# Fitting an antibody to a charged helix-turn-helix surface

How does a binder grip a surface that water already solvates well? This site, on a helix-turn-helix transcriptional regulator from Actinomycetes, mixes acidic and basic side chains with loop backbone and a few hydrophobic groups. Each polar group an antibody covers gives up water and needs something in return.

The target sequence, possibly one domain of the protein, is: MARKLLRLPFDGNRLRAAREDAGYRQQDLADLCTEQGTPVSRFQVVRAESGKYMPQLEVLEAFVRALNVEIDDLLTPRDAIKSECAR

The starting antibody Fv is: VH: EVQLVQSGAEVKKPGESLKISCKGSGYSFTSRDLGWVRQMPGKGLEWMGDINPRNGFSTYSEKFKVQVTISADKSISTAYLQWSSLKASDTAMYYCARRPDRRFFPSGNAFEYWGQGTLVTVSS VL: DIVMTQTPLSLSVTPGQPASISCRSSQSLLSSDGLTFVHWYLQKPGQSPQLLIYKVSNRASGVPDRFSGSGSGTDFTLKISRVEAEDVGVYYCSQKYPLQRTFGQGTKVEIK

Backbone model:
Amino acid sequence: MARKLLRLPFDGNRLRAAREDAGYRQQDLADLCTEQGTPVSRFQVVRAESGKYMPQLEVLEAFVRALNVEIDDLLTPRDAIKSECAR
Amino acid sequence: EVQLVQSGAEVKKPGESLKISCKGSGYSFTSRDLGWVRQMPGKGLEWMGDINPRNGFSTYSEKFKVQVTISADKSISTAYLQWSSLKASDTAMYYCARRPDRRFFPSGNAFEYWGQGTLVTVSS
Amino acid sequence: DIVMTQTPLSLSVTPGQPASISCRSSQSLLSSDGLTFVHWYLQKPGQSPQLLIYKVSNRASGVPDRFSGSGSGTDFTLKISRVEAEDVGVYYCSQKYPLQRTFGQGTKVEIK
């Protein structure tokens, strides 16, 4: 219960944008993560990009390493969260 | 502005080692991957490999993966291409190149920024 | 490895006339998510390569609109609607798929 309240505001569209910017297909990202030591299937990439599921923290960290981004690049921006809440 | 400044031309003999450099400036060096491209005299472009300077992970062309080592020292914003034993067939121009400077617009994996090149001549 | 085959390898063009360069890959470059990472570069005499076209059809910053790219699957084309003297050099197509990059042999464009 408490761990689910600590979930990051992961943005699957930001993951897709970062992957496309790197020039990877979904399978390429999965293969690269696996090659770097974290087993990731293509379906886990597809699922994360759909926005319906938060990837496990280990998998999220693997995406960050493989894509050469910062964790904040894959999250909803603080200003956008703040504006949405103020409504 | 983004700049990639490469080390100067080299004249070497077969069997010698060599390490050439590419210094990135005008951006956060670890934020974008760098690649190395060979051009033999009068020939076309050949991709040698890429490096993620944040974690040092390199992806090599199958042709070059046993011939060269790609590395980076992020503390001085510099990537390296290195041979342990040069051959005459290593005589070429070597370019470093960087991907486009865009965080959330997919610009692809093209090489937008290029160094000036390092001419390596290997002869007796 | 994926081979990129350019045709022609050499062009001699009258100023103001169109030019067309073809690039064929040894296998389809269409990814599972619909992306194709085919790029075009120009290397002018004595210079480093410069990006012209990325992801098949997108012009890089500062590239004139007389340059256009098209294609899908295995067949890709760079067109120059009106060749100018500054367009001389060697044109390369390039791809990345999956993690390997390859270049075409190059097409030398000269003004006659």
């Amino acid at each position: 219960m408490a761990r689910k309240l600590l979930r990051l505001p992961f943005d699957g569209n930001r993951l897709r944008a970062a992957r496309e910017d790197a020039g990877y297909r979904q399978q390429d990202l999965a293969d690269l993560c696996t090659e770097q030591g974290t087993p990731v299937s293509r379906f886990q990439v597809v699922r994360a990009e759909s926005g319906k599921y938060m990837p496990q923290l280990e998998v999220l960290e693997a995406f960050v390493r493989a894509l050469n981004v910062e964790i904040d690049d894959l999250l909803t921006p603080r200003d956008a969260i703040k504006s949405e809440c103020a409504r | 502005e983004v700049q990639l400044v490469q080390s100067g031309a080299e004249v070497k003999k077969p069997g010698e080692s060599l390490k050439i450099s590419c210094k990135g400036s005008g951006y956060s060096f670890t934020s974008r991957d760098l690649g190395w491209v060979r051009q033999m005299p009068g020939k076309g472009l050949e991709w040698m490999g890429d490096i993620n300077p944040r974690n040092g992970f390199s992806t090599y062309s199958e042709k070059f993966k046993v011939q060269v080592t790609i590395s980076a020292d992020k503390s001085i914003s510099t990537a390296y291409l290195q041979w342990s034993s040069l051959k005459a067939s290593d005589t070429a121009m070597y370019y470093c190149a960087r991907r486009p400077d865009r965080r959330f617009f997919p610009s692809g994996n093209a090489f937008e920024y290029w160094g000036q090149g390092t001419l390596v001549t290997v002869s007796s | 490895d994926i081979v990129m085959t350019q045709t022609p390898l050499s062009l001699s063009v009258t100023p103001g006339q169109p030019a067309s360069i073809s690039c064929r890959s040894s296998q389809s470059l269409l990814s599972s998510d619909g992306l194709t990472f085919v790029h075009w570069y120009l290397q002018k005499p004595g210079q480093s390569p410069q990006l012209l076209i990325y992801k098949v059809s997108n012009r890089a910053s500062g590239v004139p609109d007389r340059f256009s790219g098209s294609g899908s699957g295995t067949d890709f084309t760079l067109k120059i609607s009106r060749v100018e003297a500054e367009d001389v050099g060697v044109y390369y197509c390039s791809q990345k798929y999956p993690l390997q990059r390859t270049f075409g042999q190059g097409t030398k464009v000269e003004i006659k």

Antibody residues carry H: for the heavy chain or L: for the light chain, and target residues have no prefix. Numbering runs sequentially along each chain. All structures here are predicted, and every binding outcome is computed from their interfaces rather than measured. Each round makes one mutation in the current lead, the best design so far.

## Round 1: L:P98D

What happens when a CDR-L3 proline becomes aspartate? Predicted affinity rises sharply, and the variant becomes the current lead.

L:Pro98 only grazes Arg25 and Asp28. L:Asp98 forms a salt bridge with Arg25, despite lying near the like charge of Asp28, and neighbouring L:Leu99 gains contact with Leu32. The benefit could come from the new side chain or from freeing the backbone of proline's ring.

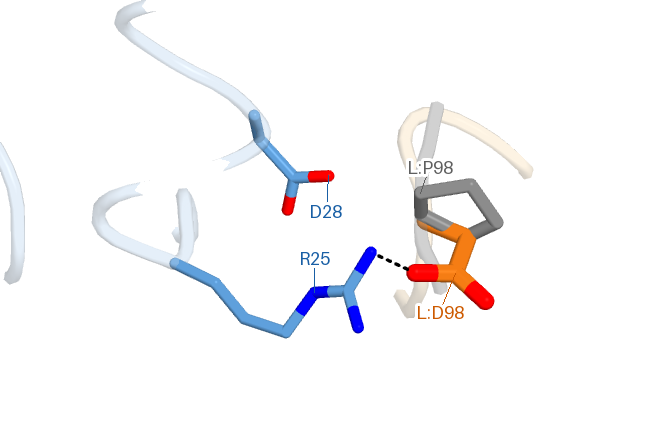
L:P98D is shown with the old side chain in gray, the new one in orange, and target residues Arg25 and Asp28 in blue. In every panel, a dashed line is a polar contact in that particular model; only those that persist from model to model count as bonds in the text.

## Round 2: L:L99Y

How does an aromatic ring fare one position along? Predicted affinity is about the same, so leucine stays.

Both residues rest against Tyr24, Asp28 and Leu32. The tyrosine variant adds a backbone hydrogen bond with Gly23, and two CDR-L1 serines bond to Glu20. However, L:Asp33 loses its salt bridge with Arg19 and L:Leu35 leaves Glu20, so gains and losses may cancel.

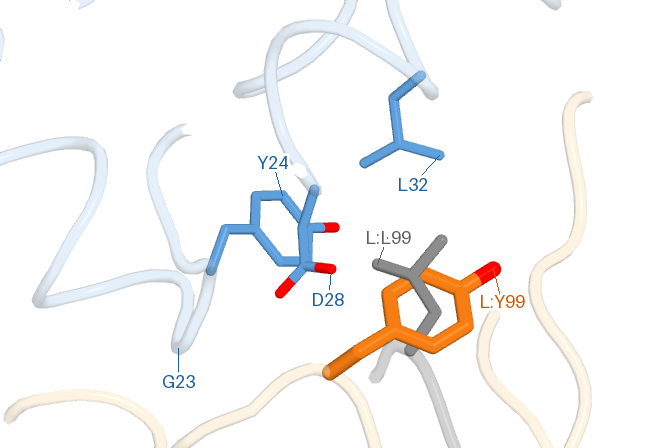
L:L99Y is shown beside Gly23, Tyr24, Asp28 and Leu32.

## Round 3: H:R99L

What follows from putting leucine in place of this CDR-H3 arginine? The variant is expected to be a weaker binder and is set aside.

H:Arg99 holds Asp21 twice, through a salt bridge and a hydrogen bond to its backbone. Leucine's hydrocarbon side chain can make neither and finds no stable contact with the target.

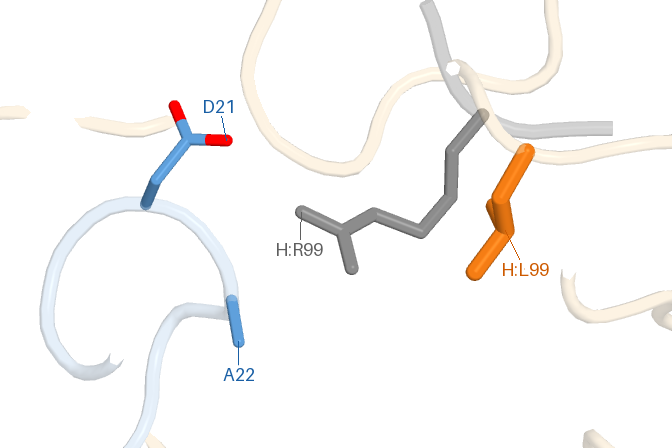
H:R99L is shown with Asp21 and Ala22.

## Round 4: H:N55E

Does a negative charge here in CDR-H2 make a difference? The modelled interface holds level, and the current lead stands.

H:Asn55 hydrogen-bonds to Gln36, whereas H:Glu55 lies against Arg65 without forming a salt bridge. Packing on Ala22 and Val69 is lost elsewhere. Opposite charges can be neighbours without any net predicted benefit.

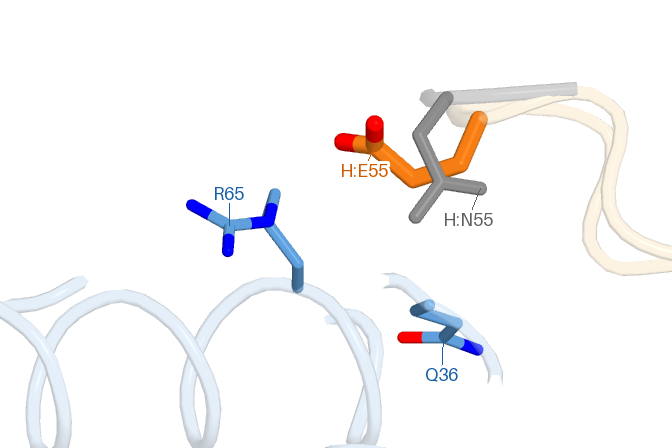
H:N55E appears alongside Gln36 and Arg65.

## Round 5: H:R54K

What does exchanging one basic residue for another do? Predicted binding is essentially unchanged, and arginine is kept.

H:Arg54 hydrogen-bonds to Asn68 and pairs with Glu70. Lysine preserves that salt bridge, leans on Asn68 and bonds to the Val69 backbone. Although some packing shifts elsewhere, either long, positive side chain seems to serve.

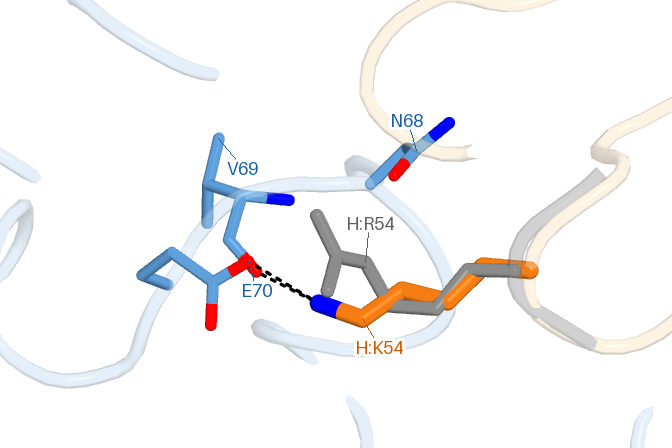
H:R54K is shown with Asn68, Val69 and Glu70.

## Round 6: H:R54Y

And tyrosine at the same position? Predicted affinity falls steeply, and the mutation is dropped.

The variant cannot be placed reliably on the target, so there are no new contacts to interpret. Tyrosine lacks the charge with which arginine and lysine engage Glu70, and its rigid ring may fit poorly beside Asn68.

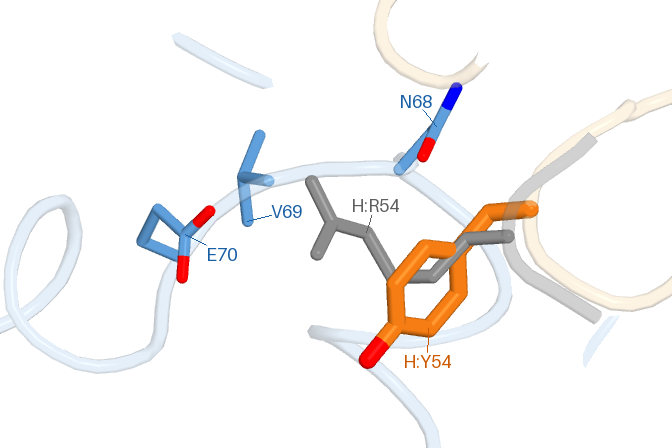
H:R54Y is shown with Asn68, Val69 and Glu70.

## Round 7: H:R32S

What if a CDR-H1 arginine shrinks to serine? The mutation is predicted to impair binding and is not carried forward.

H:Arg32 forms a salt bridge with Asp21, while the short, neutral serine merely brushes Asn68. H:Arg99 also loses its bond to the Asp21 backbone, which suggests that the contacts around this aspartate support one another.

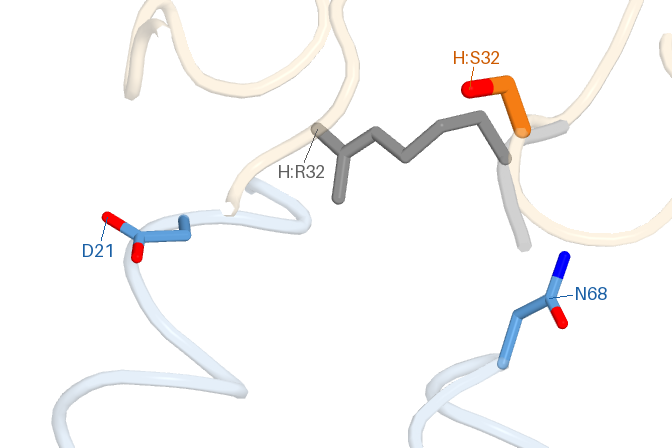
H:R32S appears with Asp21 and Asn68.

## Round 8: H:N55I

How does a hydrophobic residue compare with asparagine at heavy position 55? The modelled interface improves, and H:N55I joins L:P98D in the current lead.

The hydrogen bond to Gln36 gives way to packing against both Gln36 and Arg65. Those polar residues have hydrocarbon stems, and covering them with a branched, nonpolar side chain may be worth more than a hydrogen bond that competes with water.

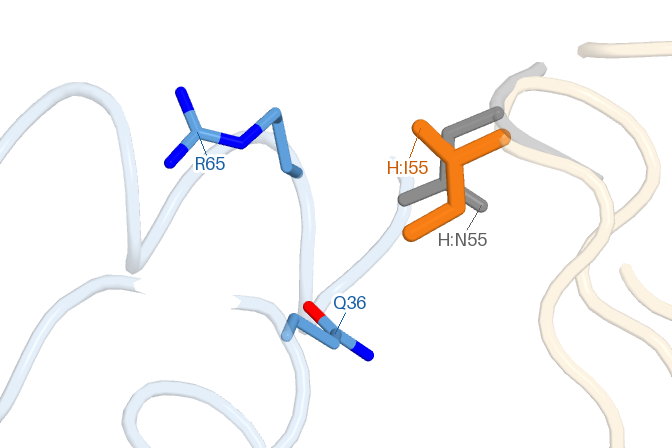
H:N55I is shown beside Gln36 and Arg65.

## Round 9: H:N52Y

What comes of changing a nearby asparagine to tyrosine? The variant is expected to be a far weaker binder, so H:Asn52 remains.

Its compact amide hydrogen-bonds to the Arg65 backbone and to Asn68, against which it also nestles. The tyrosine variant yields no trustworthy bound arrangement. Plausibly, the ring is too bulky and cannot reproduce the paired bonds.

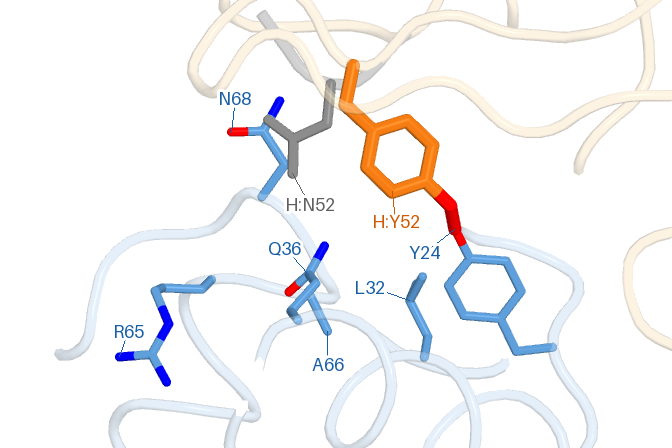
H:N52Y is shown among Tyr24, Leu32, Gln36, Arg65, Ala66 and Asn68.

## Round 10: H:S31L

How does leucine do in place of a CDR-H1 serine? Predicted affinity falls, and serine is retained.

H:Ser31 has only a glancing contact with Asn68. Leucine settles against Glu70, while H:Asn109 loses contact with Ala22. A greasy group may hinder solvation of the Glu70 carboxylate, so added packing need not be favourable.

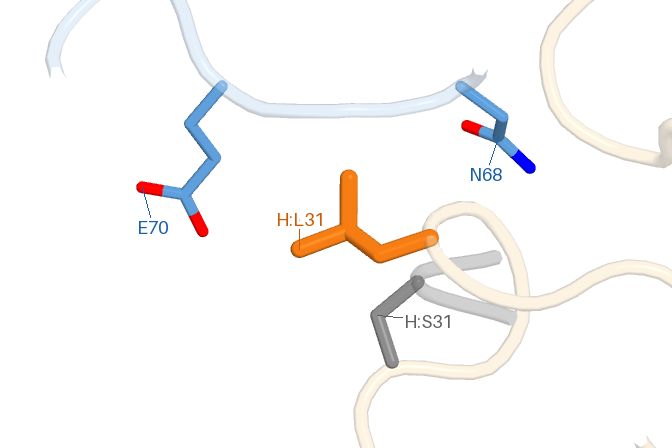
H:S31L appears alongside Asn68 and Glu70.

## Round 11: H:N109G

What is the effect of removing a CDR-H3 side chain altogether? It is predicted to improve binding, and the current lead takes on H:N109G.

Glycine gives up asparagine's packing on Ala22 and Gly23 but keeps the backbone hydrogen bond with Asp21. H:Ser107 now bonds to the Asp21 backbone too, and H:Gly108 makes main-chain bonds with Glu20 and Asp21. Glycine's small size and flexibility probably let the loop settle against the helix, outweighing several contacts lost in CDR-H2.

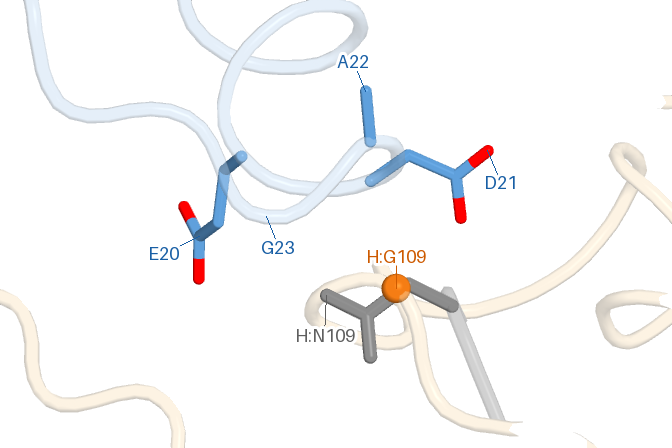
H:N109G is shown with Glu20, Asp21, Ala22 and Gly23.

## Round 12: L:D98N

Does it matter if the aspartate at light position 98 becomes a neutral amide? Predicted affinity hardly moves, and aspartate stays.

Asparagine loses the Arg25 salt bridge but also avoids placing a negative charge near Asp28 and Asp31. Both residues hydrogen-bond to Asp28 through their backbone. The charge effects may offset each other, hinting that the earlier gain owes much to replacing proline, which has no backbone NH.

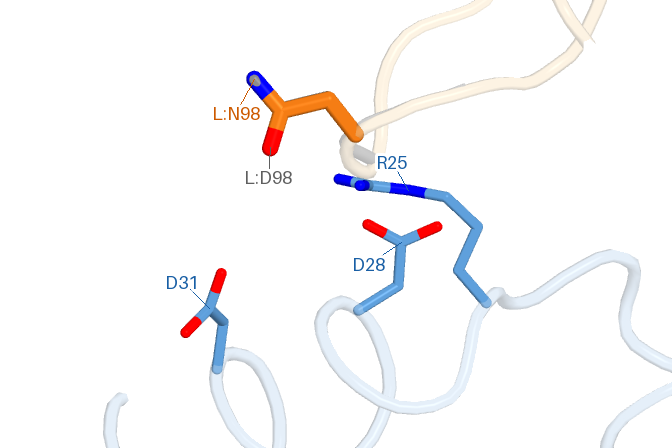
L:D98N is shown beside Arg25, Asp28 and Asp31.

## Round 13: H:I55V

What if the isoleucine is one carbon shorter? The variant is expected to bind about as well, leaving the current lead in place.

By this stage H:Ile55 packs only against Arg65, and valine does likewise, so the extra carbon seems dispensable. A new hydrogen bond from L:Ser32 to Arg42 brings no evident advantage.

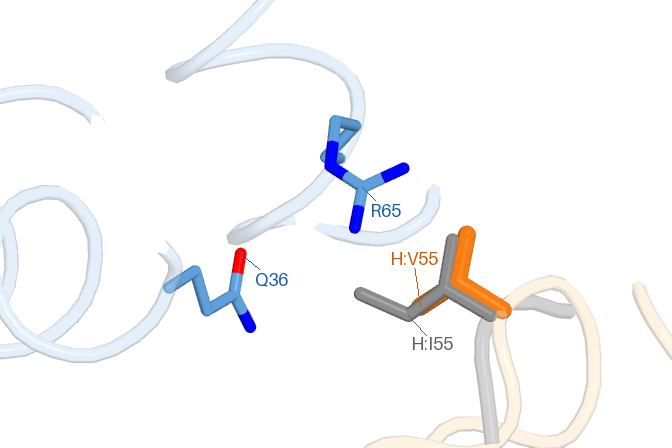
H:I55V appears with Gln36 and Arg65.

## Round 14: H:R102H

How does histidine compare with arginine in the middle of CDR-H3? The modelled interface is comparable, and the mutation is not adopted.

H:Arg102 hydrogen-bonds to the Asn68 backbone, whereas histidine just skims Asp21. That bond appears to contribute little, perhaps because fixing a long, flexible side chain in place has its own cost.

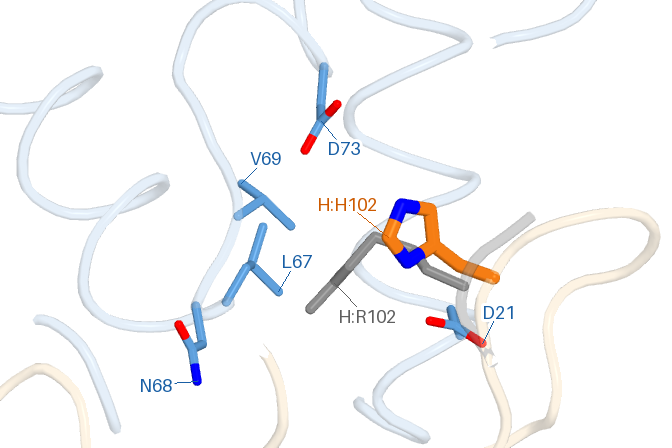
H:R102H is shown among Asp21, Leu67, Asn68, Val69 and Asp73.

## Round 15: H:G109K

What does lysine do at heavy position 109, near the target's acidic residues? The modelled interface deteriorates severely, so glycine is kept.

Lysine presses on Ala22, but the position's backbone bond with Asp21 disappears. So do the H:Arg32 salt bridge with Asp21 and the contacts of H:Pro106 and H:Gly108 with Glu20. A new salt bridge between H:Arg102 and Asp73 does not compensate. The order of glycine, then asparagine, then lysine suggests that increasing bulk displaces the loop.

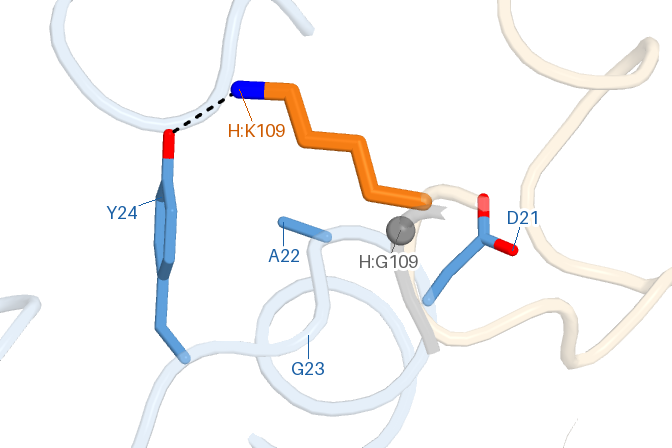
H:G109K is shown with Asp21, Ala22, Gly23 and Tyr24.

## Round 16: H:R99Q

How does glutamine fare at heavy position 99? Predicted affinity stays roughly level, and the current lead keeps arginine.

Glutamine gives up the Asp21 salt bridge and the Ala22 packing but preserves the hydrogen bond to the Asp21 backbone. Leucine, tried in an earlier lead, cannot make that bond and lowers predicted affinity. Hydrogen bonding therefore seems to matter more here than charge.

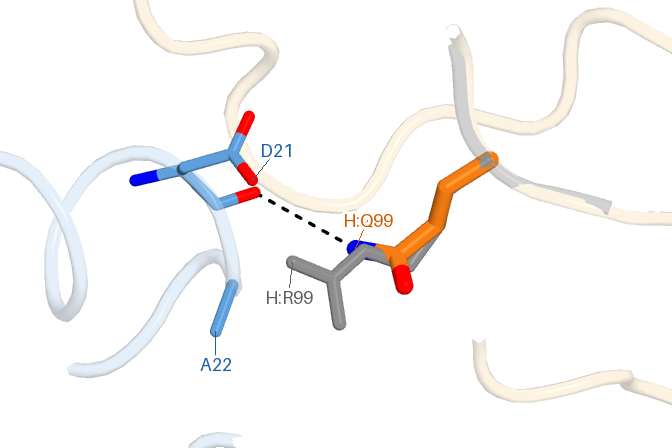
H:R99Q appears alongside Asp21 and Ala22.

## The resulting design

The best design overall is L:P98D + H:N55I + H:N109G. It is expected to be a much stronger binder than the start, and its interface is predicted with confidence.

Its sequence is: VH: EVQLVQSGAEVKKPGESLKISCKGSGYSFTSRDLGWVRQMPGKGLEWMGDINPRIGFSTYSEKFKVQVTISADKSISTAYLQWSSLKASDTAMYYCARRPDRRFFPSGGAFEYWGQGTLVTVSS VL: DIVMTQTPLSLSVTPGQPASISCRSSQSLLSSDGLTFVHWYLQKPGQSPQLLIYKVSNRASGVPDRFSGSGSGTDFTLKISRVEAEDVGVYYCSQKYDLQRTFGQGTKVEIK

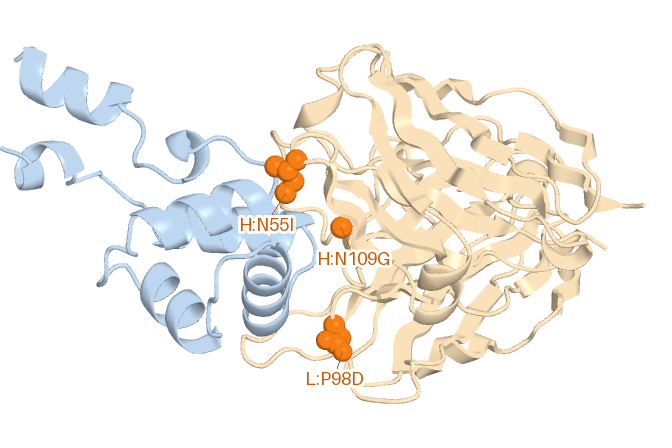
The whole final complex is shown with the target in pale blue, the antibody in pale orange, and the side chains that differ from the start as orange spheres.

## What this target wants from a binder

The predictions favour a close polar fit around Glu20 and Asp21. H:Arg32 supplies a positive charge, heavy position 99 supplies a hydrogen-bond donor such as arginine or glutamine, and H:Gly109 appears to let the CDR-H3 backbone pair with the target's own.

Around Arg65, Asn68 and Glu70, they favour the compact amide of H:Asn52, arginine or lysine at heavy position 54, and isoleucine or valine at heavy position 55. Nearby, H:Phe57 covers Leu32, Glu35 and Gln36, although no mutation tests its importance.

Along Tyr24, Arg25 and Asp28, the models prefer aspartate or asparagine to proline at light position 98, and accept leucine or tyrosine at light position 99.

The predictions argue against tyrosine at heavy positions 52 and 54, leucine at heavy positions 31 and 99, serine at heavy position 32, and a long side chain at heavy position 109. On this charged surface, several salt bridges appear replaceable, while the favoured designs keep their hydrogen bonds to the target's backbone.